# Shaping a nanobody against the sulfur reduction protein DsrE

A protein surface made largely of small side chains, exposed backbone and scattered charges poses an awkward chemical problem. A binder must bury enough of it to hold on, while paying for every polar group it takes away from water. Here the target was the sulfur reduction protein DsrE, or possibly one domain of it, and the binder was a 118-residue nanobody (VHH).

Target sequence: MSDLKLVLHVSEADRWHAALGNLVNLTALDDVPDVRVVANGSAVYVLQGEHDQLSHMAKAAAKGVVFQVCQNSLKAHDIPEKALPEWAATVPNGVLALAEAQQGGFAYIKP

Starting nanobody: QVQLVESGGGLVQAGGSLRLSCAASGSLSSNYRMGWYRQAPGKQRDFLAVIWLSGSAVYADSVKGRFTISRDNAKNTAYLQMNSLKVEDTAVYYCAAREITPEGLQYWGQGTQVTVSS

This is the structural model for those sequences.
């Protein structure tokens, strides 16, 4: 199980509650899988400011979850990259990041 | 290549304090987080604390209030101040650094033993 690699795709702002529940459970495992989160679409709105869900994401990031944020989605919503939390990285295209992760053996999960 | 070297481990009595250091060297990106983990015999590696470049930190509930993480960015060094130590804190303590990039590469130190005696 330690060889499992998961990529969670969050494309809608209202799906973060389910994604965060998944991240809590995954990071509590004895043998935590390699987990990425790709955020695109309206999900990127949640990745700014200060609020409880962002604090929970920070805890997941502290436990090794990699957050990738689609640059095209940020541009489409007029969100500057500097508005993102310091633990998040950007990718040029979220759909390509998902495809590349799956080519690299990540299982695709849509919460 | 990135190297992490822990120091400051040892034997301490319950109720005592220790300060761990972790010096990072090599080809790290300009933005990386540093963290501390531990592994007791027969158990999985547990998250303790991480600190980002800004100095913002996140702690595991089990050590919140007793352990403090800090960093000196000029020296690429993170510290873990451990107070009010308990026998249950006995473990090998590992330093980690993770680059804030799309690949999110993580590097581990060799570990330092902390033994808390009653």
């Amino acid at each position: 199980m330690s060889d499992l690699k998961l990529v969670l795709h969050v494309s809608e702002a209202d799906r973060w509650h389910a994604a965060l529940g998944n991240l809590v459970n995954l990071t509590a495992l004895d043998d935590v899988p390699d987990v990425r989160v790709v955020a695109n679409g309206s999900a990127v709105y949640v990745l700014q400011g200060e609020h409880d869900q962002l604090s929970h994401m920070a805890k997941a990031a502290a436990k090794g979850v990699v957050f990738q944020v689609c640059q095209n989605s940020l541009k489409a919503h007029d969100i500057p990259e500097k508005a993102l939390p310091e633990w998040a990285a950007t990718v040029p295209n979220g759909v390509l990041a998902l495809a590349e992760a799956q080519q690299g053996g990540f299982a695709y999960i849509k919460p | 290549q990135v190297q992490l070297v822990e120091s400051g481990g040892g034997l301490v009595q319950a109720g005592g304090s220790l300060r761990l250091s972790c010096a990072a060297s090599g080809s790290l990106s300009s933005n990386y987080r540093m963290g501390w983990y531990r592994q007791a015999p027969g158990k999985q590696r547990d998250f303790l604390a991480v600190i980002w470049l800004s100095g913002s930190a996140v702690y595991a509930d089990s050590v919140k209030g007793r352990f403090t993480i800090s960093r000196d960015n000029a020296k690429n060094t993170a510290y873990l101040q451990m107070n009010s130590l308990k026998v249950e804190d006995t473990a090998v303590y590992y330093c980690a650094a993770r680059e804030i990039t799309p690949e999110g590469l993580q590097y581990w130190g060799q570990g330092t033993q902390v033994t808390v005696s009653s």

All complexes were modelled, and every binding outcome was a prediction drawn from them rather than a measurement. Residues are numbered sequentially along each chain, not by an antibody scheme. At each step, a script made one substitution in the best design so far, called the parent. The starting nanobody had no reliable placement on the target.

## Step 1: Q106->R

The predicted interaction between the target and the Q106->R variant suffered. This CDR3 substitution replaced a neutral amide with a positive charge. Neither version could be docked with confidence, so no contact explained the difference, and the starting design remained the parent.

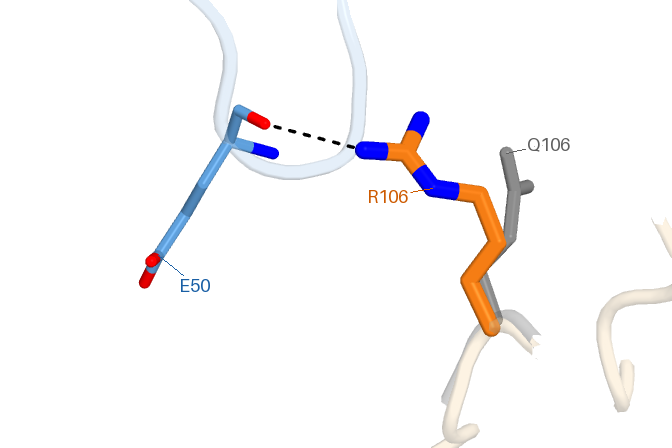
Q106->R near target E50, with the old binder laid onto the new pose, the old side chain in gray, the new one in orange and target residues in blue. The close-ups each come from a single predicted structure, whose polar contacts are dashed; the discussion ignores those that don't recur across predictions.

## Step 2: R98->Q

R98->Q, applied to this binder, yielded a far tighter predicted binder of the target. With glutamine at this CDR3 position, the nanobody took up a defined pose, and its Q98 hydrogen-bonded to the backbone of target G64. Glycine leaves its backbone accessible, and a neutral amide could probably approach it without the cost of burying arginine's charge. The substitution was carried forward.

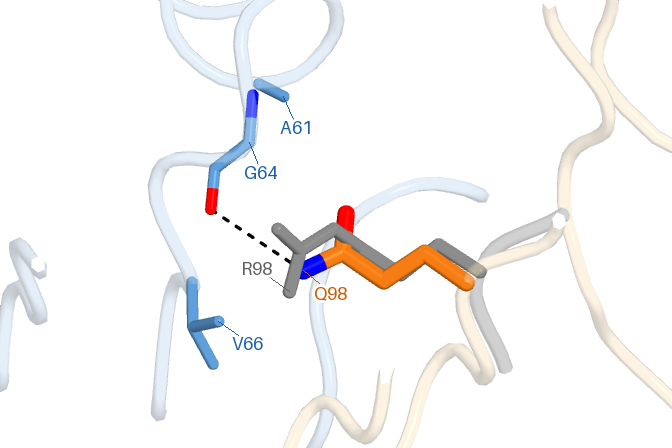
R98->Q with target A61, G64 and V66.

## Step 3: I100->R

As a result of I100->R, predicted affinity decreased sharply. In the parent, this CDR3 isoleucine lay against target W87 and A88, whereas the variant had no dependable pose. A long, charged side chain was probably a poor replacement on that nonpolar patch. I100 stayed.

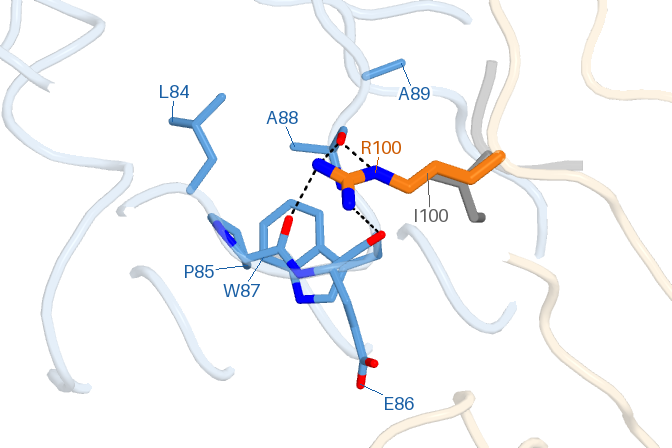
I100->R with the target stretch from L84 to A89.

## Step 4: A57->T

The modelled interaction between the target and the A57->T variant benefited. Neither residue at this CDR2 position made lasting contact with the target, but the neighbouring binder residue S56 gained a hydrogen bond to target E86. The effect appeared indirect, perhaps because the branched threonine adjusted the local backbone. This variant became the parent.

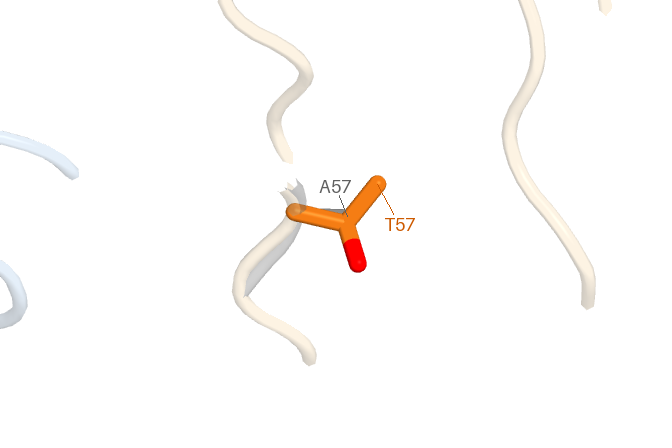
A57->T, with no target residue close enough to be drawn.

## Step 5: W52->I

W52->I yielded a much looser predicted binder. The CDR2 tryptophan had rested against target A61, A62, E86 and W87, spanning a helix and a loop. With isoleucine, the complex could no longer be placed reliably. Isoleucine is also hydrophobic, so the loss suggested a need for the breadth of the indole ring. W52 was retained.

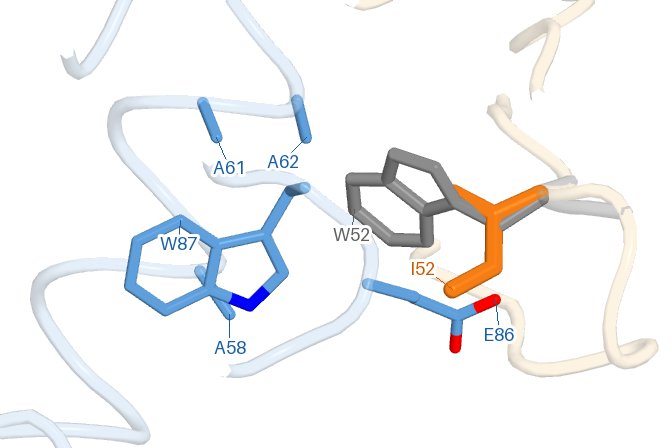
W52->I laid onto the earlier design's pose, with target A58, A61, A62, E86 and W87.

## Step 6: S56->D

With S56->D, computed affinity decreased steeply. The CDR2 serine had hydrogen-bonded to target E86, while the aspartate variant found no convincing pose. Exchanging a hydroxyl for a carboxylate removed a donor and probably set two negative charges against each other. The parent was unchanged.

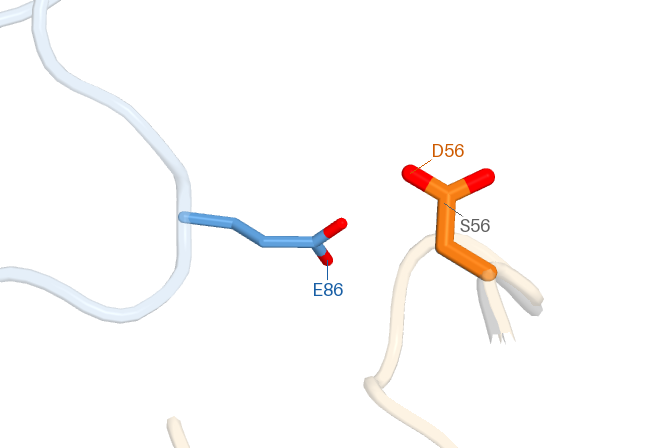
S56->D laid onto the earlier design's pose, with target E86.

## Step 7: S54->R

The predicted interaction between the target and the S54->R variant was essentially unaffected. In CDR2, S54 had hydrogen-bonded to target E86 through both backbone and side chain. Arginine kept the backbone bond, lay along the glutamate and formed a salt bridge with it.

Elsewhere, binder R33 settled against target A62, binder Y37 hydrogen-bonded to the A62 backbone, and the backbone of binder L53 bonded to E86. However, binder Q44, I100 and P102 lost their packing against target D30, W87 and A89, respectively. Gains and losses apparently cancelled, and the parent kept its serine.

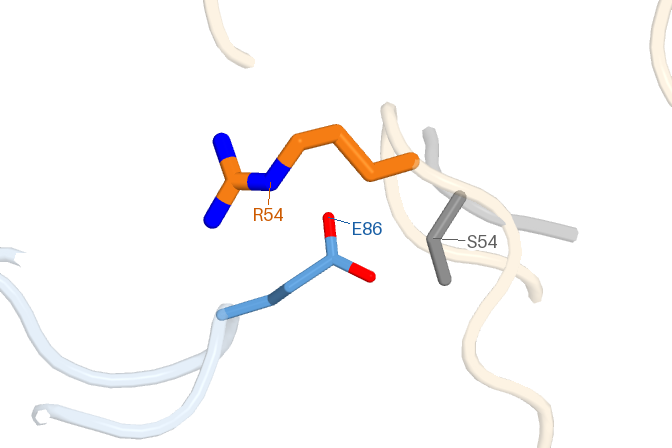
S54->R with target E86.

## Step 8: R33->P

R33->P, applied to this binder, yielded a far looser binder in the models. The CDR1 arginine had only grazed target A61, A62, K63 and G64, yet the proline variant lost its defined pose. Such light contacts hardly explained the drop. Proline restricts the backbone and has no amide hydrogen, so it may have distorted the binder locally. It was not kept.

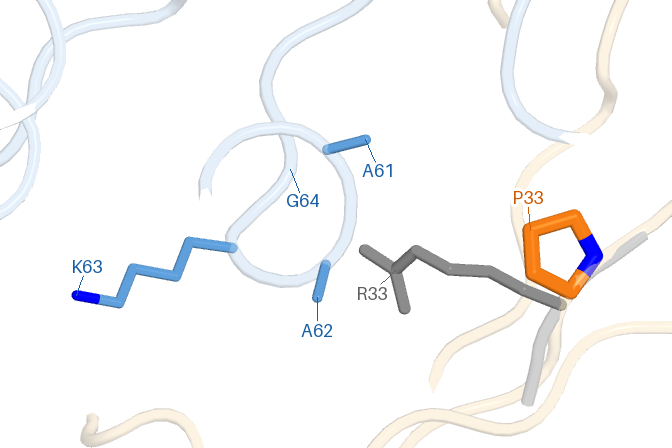
R33->P with target A61, A62, K63 and G64.

## Step 9: P102->L

As a result of P102->L, expected affinity decreased greatly. This CDR3 proline had nestled against target A89 and V91 while its backbone hydrogen-bonded to target Q68. Leucine preserved the nonpolar character, but no trustworthy pose remained. The compact, rigid ring probably held the loop in a shape that suited these strand residues, and P102 stayed.

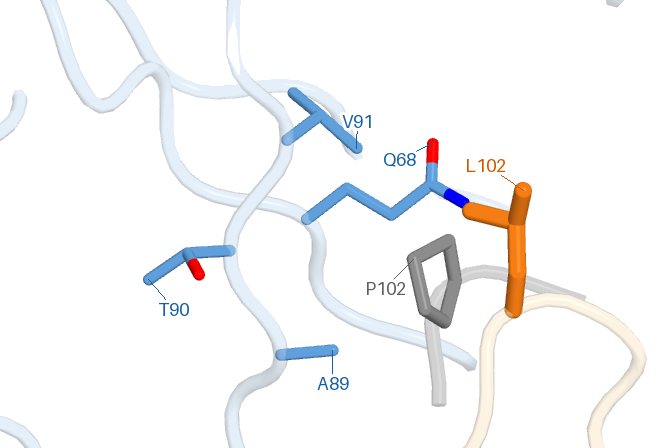
P102->L with target Q68, A89, T90 and V91.

## Step 10: S54->D

The modelled interaction between the target and the S54->D variant suffered badly. Both hydrogen bonds from this position to target E86 disappeared, the aspartate found no stable partner, and the pose shifted. Binder W52 and S56 also lost contacts with E86, and binder P102 left target A89. Repulsion between the carboxylates was the likely cause. The substitution was discarded.

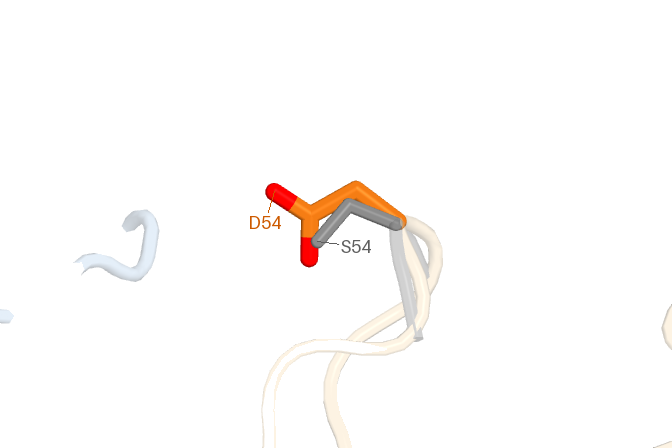
S54->D with the old binder laid onto the new pose and no target residue close enough to be drawn.

## Step 11: W52->D

W52->D yielded a far weaker predicted binder. The tryptophan's contacts with target A61, A62, E86 and W87 gave way to an uncertain placement. Aspartate removed the broad ring and brought a negative charge near E86. Since neutral isoleucine had also fared very poorly, the missing ring may have been explanation enough. The parent stood.

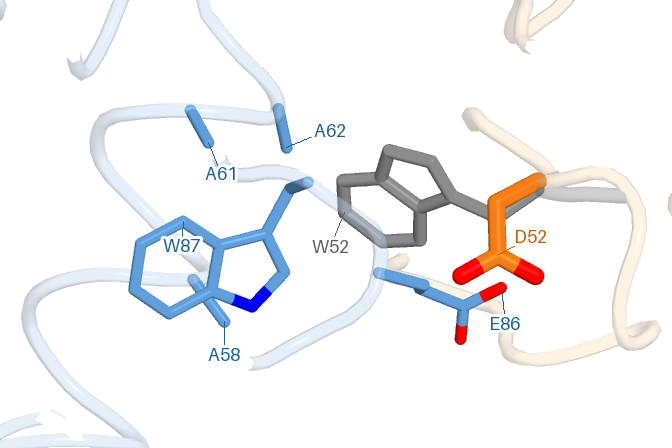
W52->D laid onto the earlier design's pose, with target A58, A61, A62, E86 and W87.

## Step 12: S54->N

Following S54->N, predicted affinity decreased. Asparagine still touched target E86 but made neither of serine's hydrogen bonds. Binder S56 lost its bond to E86 and binder P102 its contact with target A89, although binder Y37 gained a bond to the target A62 backbone and binder V58 met target A58.

The penalty was milder than with aspartate, as expected without a negative charge. Serine and arginine had both kept the backbone bond to E86, suggesting that this geometry mattered more than simply offering a polar side chain. S54 remained.

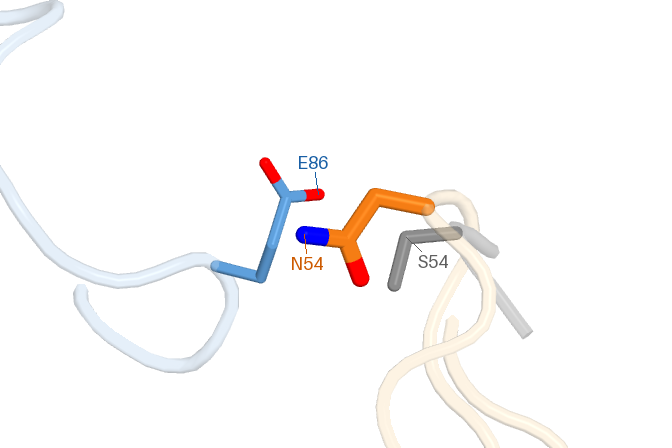
S54->N with target E86.

## Step 13: L53->F

The computed interaction between the target and the L53->F variant suffered. At this CDR2 position, leucine and phenylalanine alike only brushed target E86, so the contacts did not explain the decline. The larger ring added no packing, and leucine was retained.

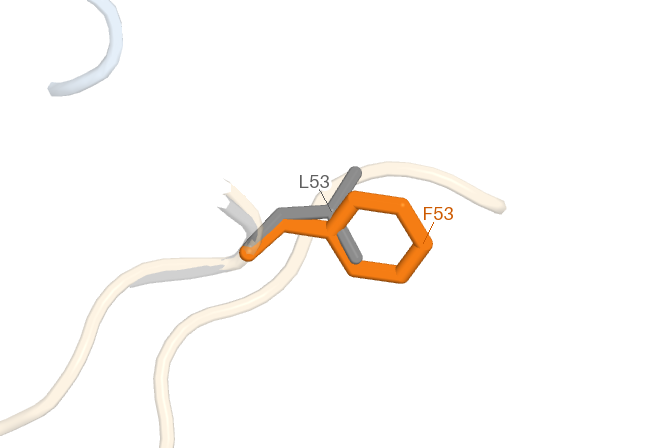
L53->F, with no target residue close enough to be drawn.

## Step 14: P102->R

P102->R, applied to this binder, yielded a much looser predicted binder. Arginine kept the backbone hydrogen bond to target Q68 and the contact with target V91, and it added a salt bridge to target E100. It lost proline's packing against target A89. Together with the leucine result, this suggested that the ring's fit and rigidity were worth more than a new ion pair. The parent kept P102.

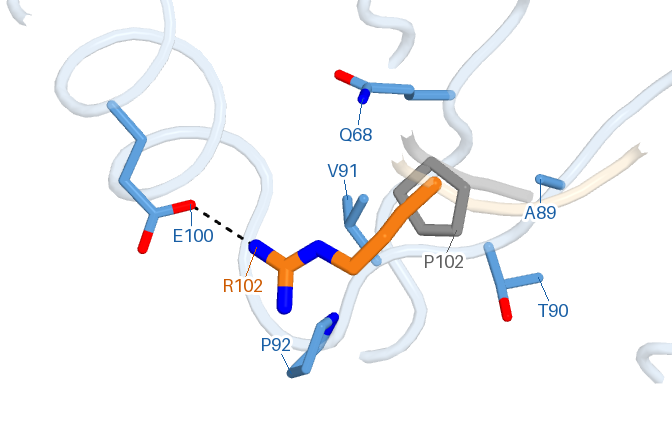
P102->R with target Q68, A89, V91 and E100.

## Step 15: G104->W

As a result of G104->W, modelled affinity decreased sharply. The CDR3 glycine had made only glancing contact with target V66, and the tryptophan variant could not be positioned with confidence. There may have been no room for the ring, or the loop may have needed backbone angles that glycine adopts most easily. G104 stayed.

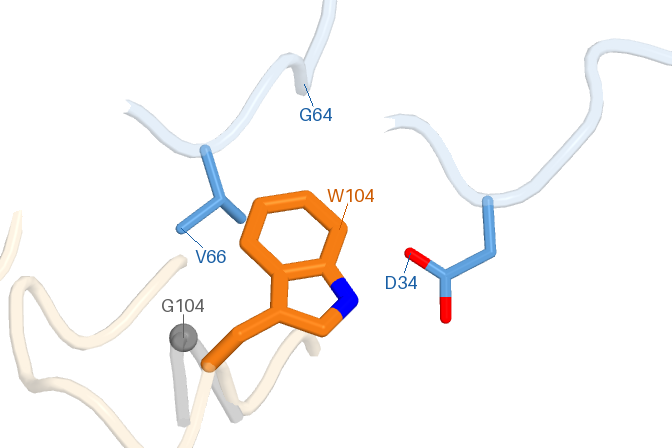
G104->W with target D34, G64 and V66.

## Step 16: R33->Q

The predicted interaction between the target and the R33->Q variant benefited greatly. Where arginine had skimmed target A61 through G64, glutamine hydrogen-bonded to the backbone of A61. The gain came even though binder W52 lost its contact with A61 and binder S56 its bond to target E86.

Unlike proline, glutamine offered a donor without constraining the CDR1 backbone. Compared with arginine, it was shorter and uncharged, which probably suited the end of a helix bearing target K63. This variant became the parent.

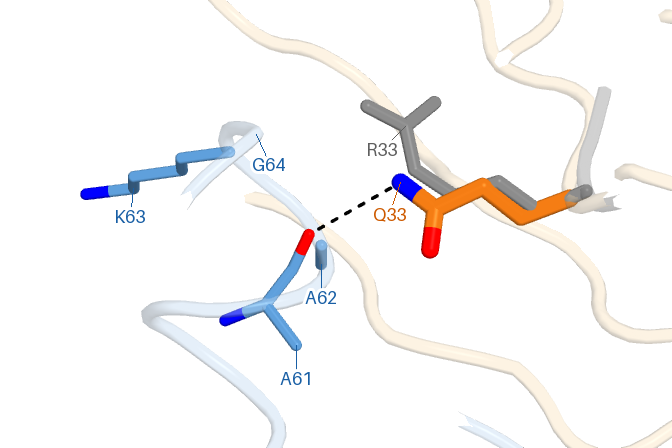
R33->Q with target A61, A62, K63 and G64.

## Step 17: L53->K

L53->K yielded a binder predicted to be about equivalent to the parent. Like leucine, lysine stayed at the fringe of target E86, and no salt bridge formed. A nearby opposite charge apparently offered little without a close pairing. The substitution was not adopted.

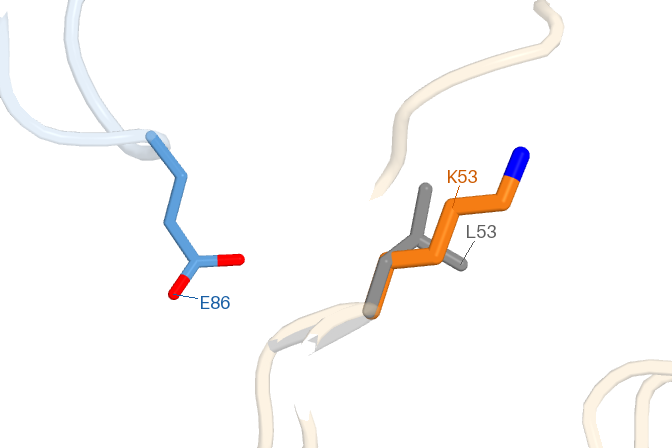
L53->K with target E86.

## Step 18: W52->V

With W52->V, expected affinity decreased steeply. In this parent, the tryptophan lay against target A58, A62, E86 and W87, while the valine variant had no reliable pose. Like isoleucine, valine was probably too small to reach both helix and loop. W52 was kept.

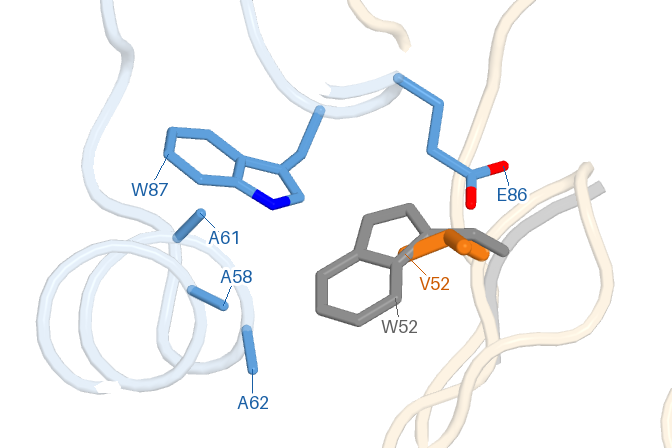
W52->V laid onto the earlier design's pose, with target A58, A61, A62, E86 and W87.

## Step 19: W52->S

The modelled interaction between the target and the W52->S variant suffered severely. A small hydroxyl side chain replaced the ring that had covered target A58, A62, E86 and W87, and the placement became uncertain. Nonpolar, acidic and neutral polar replacements had all fared similarly, pointing to tryptophan's size and flat shape as the likely requirement. The parent was unchanged.

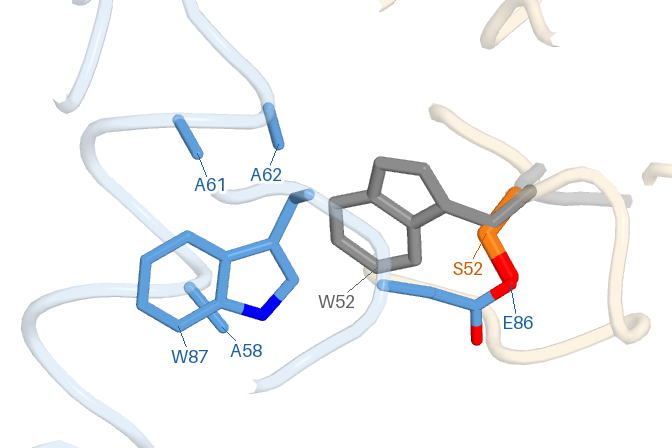
W52->S laid onto the earlier design's pose, with target A58, A61, A62, E86 and W87.

## The resulting design

The best design came from step 16 and carried R33->Q/A57->T/R98->Q. It was predicted to bind far better than the starting nanobody, with a confidently modelled interface.

Final nanobody: QVQLVESGGGLVQAGGSLRLSCAASGSLSSNYQMGWYRQAPGKQRDFLAVIWLSGSTVYADSVKGRFTISRDNAKNTAYLQMNSLKVEDTAVYYCAAQEITPEGLQYWGQGTQVTVSS

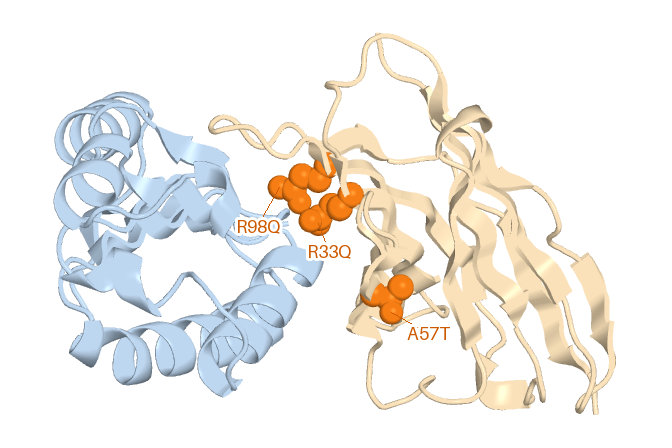
The whole final complex, with the target in pale blue, the binder in pale orange and the side chains that differ from the start as orange spheres.

## What this target wanted from a binder

The predictions favored neutral amides facing the exposed backbone at the end of the target helix, with binder Q33 bonding to A61 and binder Q98 to G64. Each did far better than arginine. They also favored the broad ring of binder W52 across target A58, A62, E86 and W87, a nonpolar I100 against target W87 and A88, and a compact P102 against target A89 and V91, with its backbone bonded to target Q68.

At target E86, the models favored hydrogen bonding from binder S54, where arginine did about as well. Binder T57 helped without a steady contact of its own. Other contacts were never tested by substitution: binder N31 bonded to the E86 backbone, while binder Q44 met target D30, F47 met A62 and K63, V50 met A62, and V58 met K59 and A62.

On the binder, the predictions argued against aspartate near target E86, asparagine at 54, smaller side chains at 52, proline at 33, arginine at 100 or 106, leucine or arginine at 102, and large rings at 53 or 104. Overall, they favored close nonpolar fit and well-placed neutral hydrogen bonds, and neither newly formed salt bridge improved predicted binding.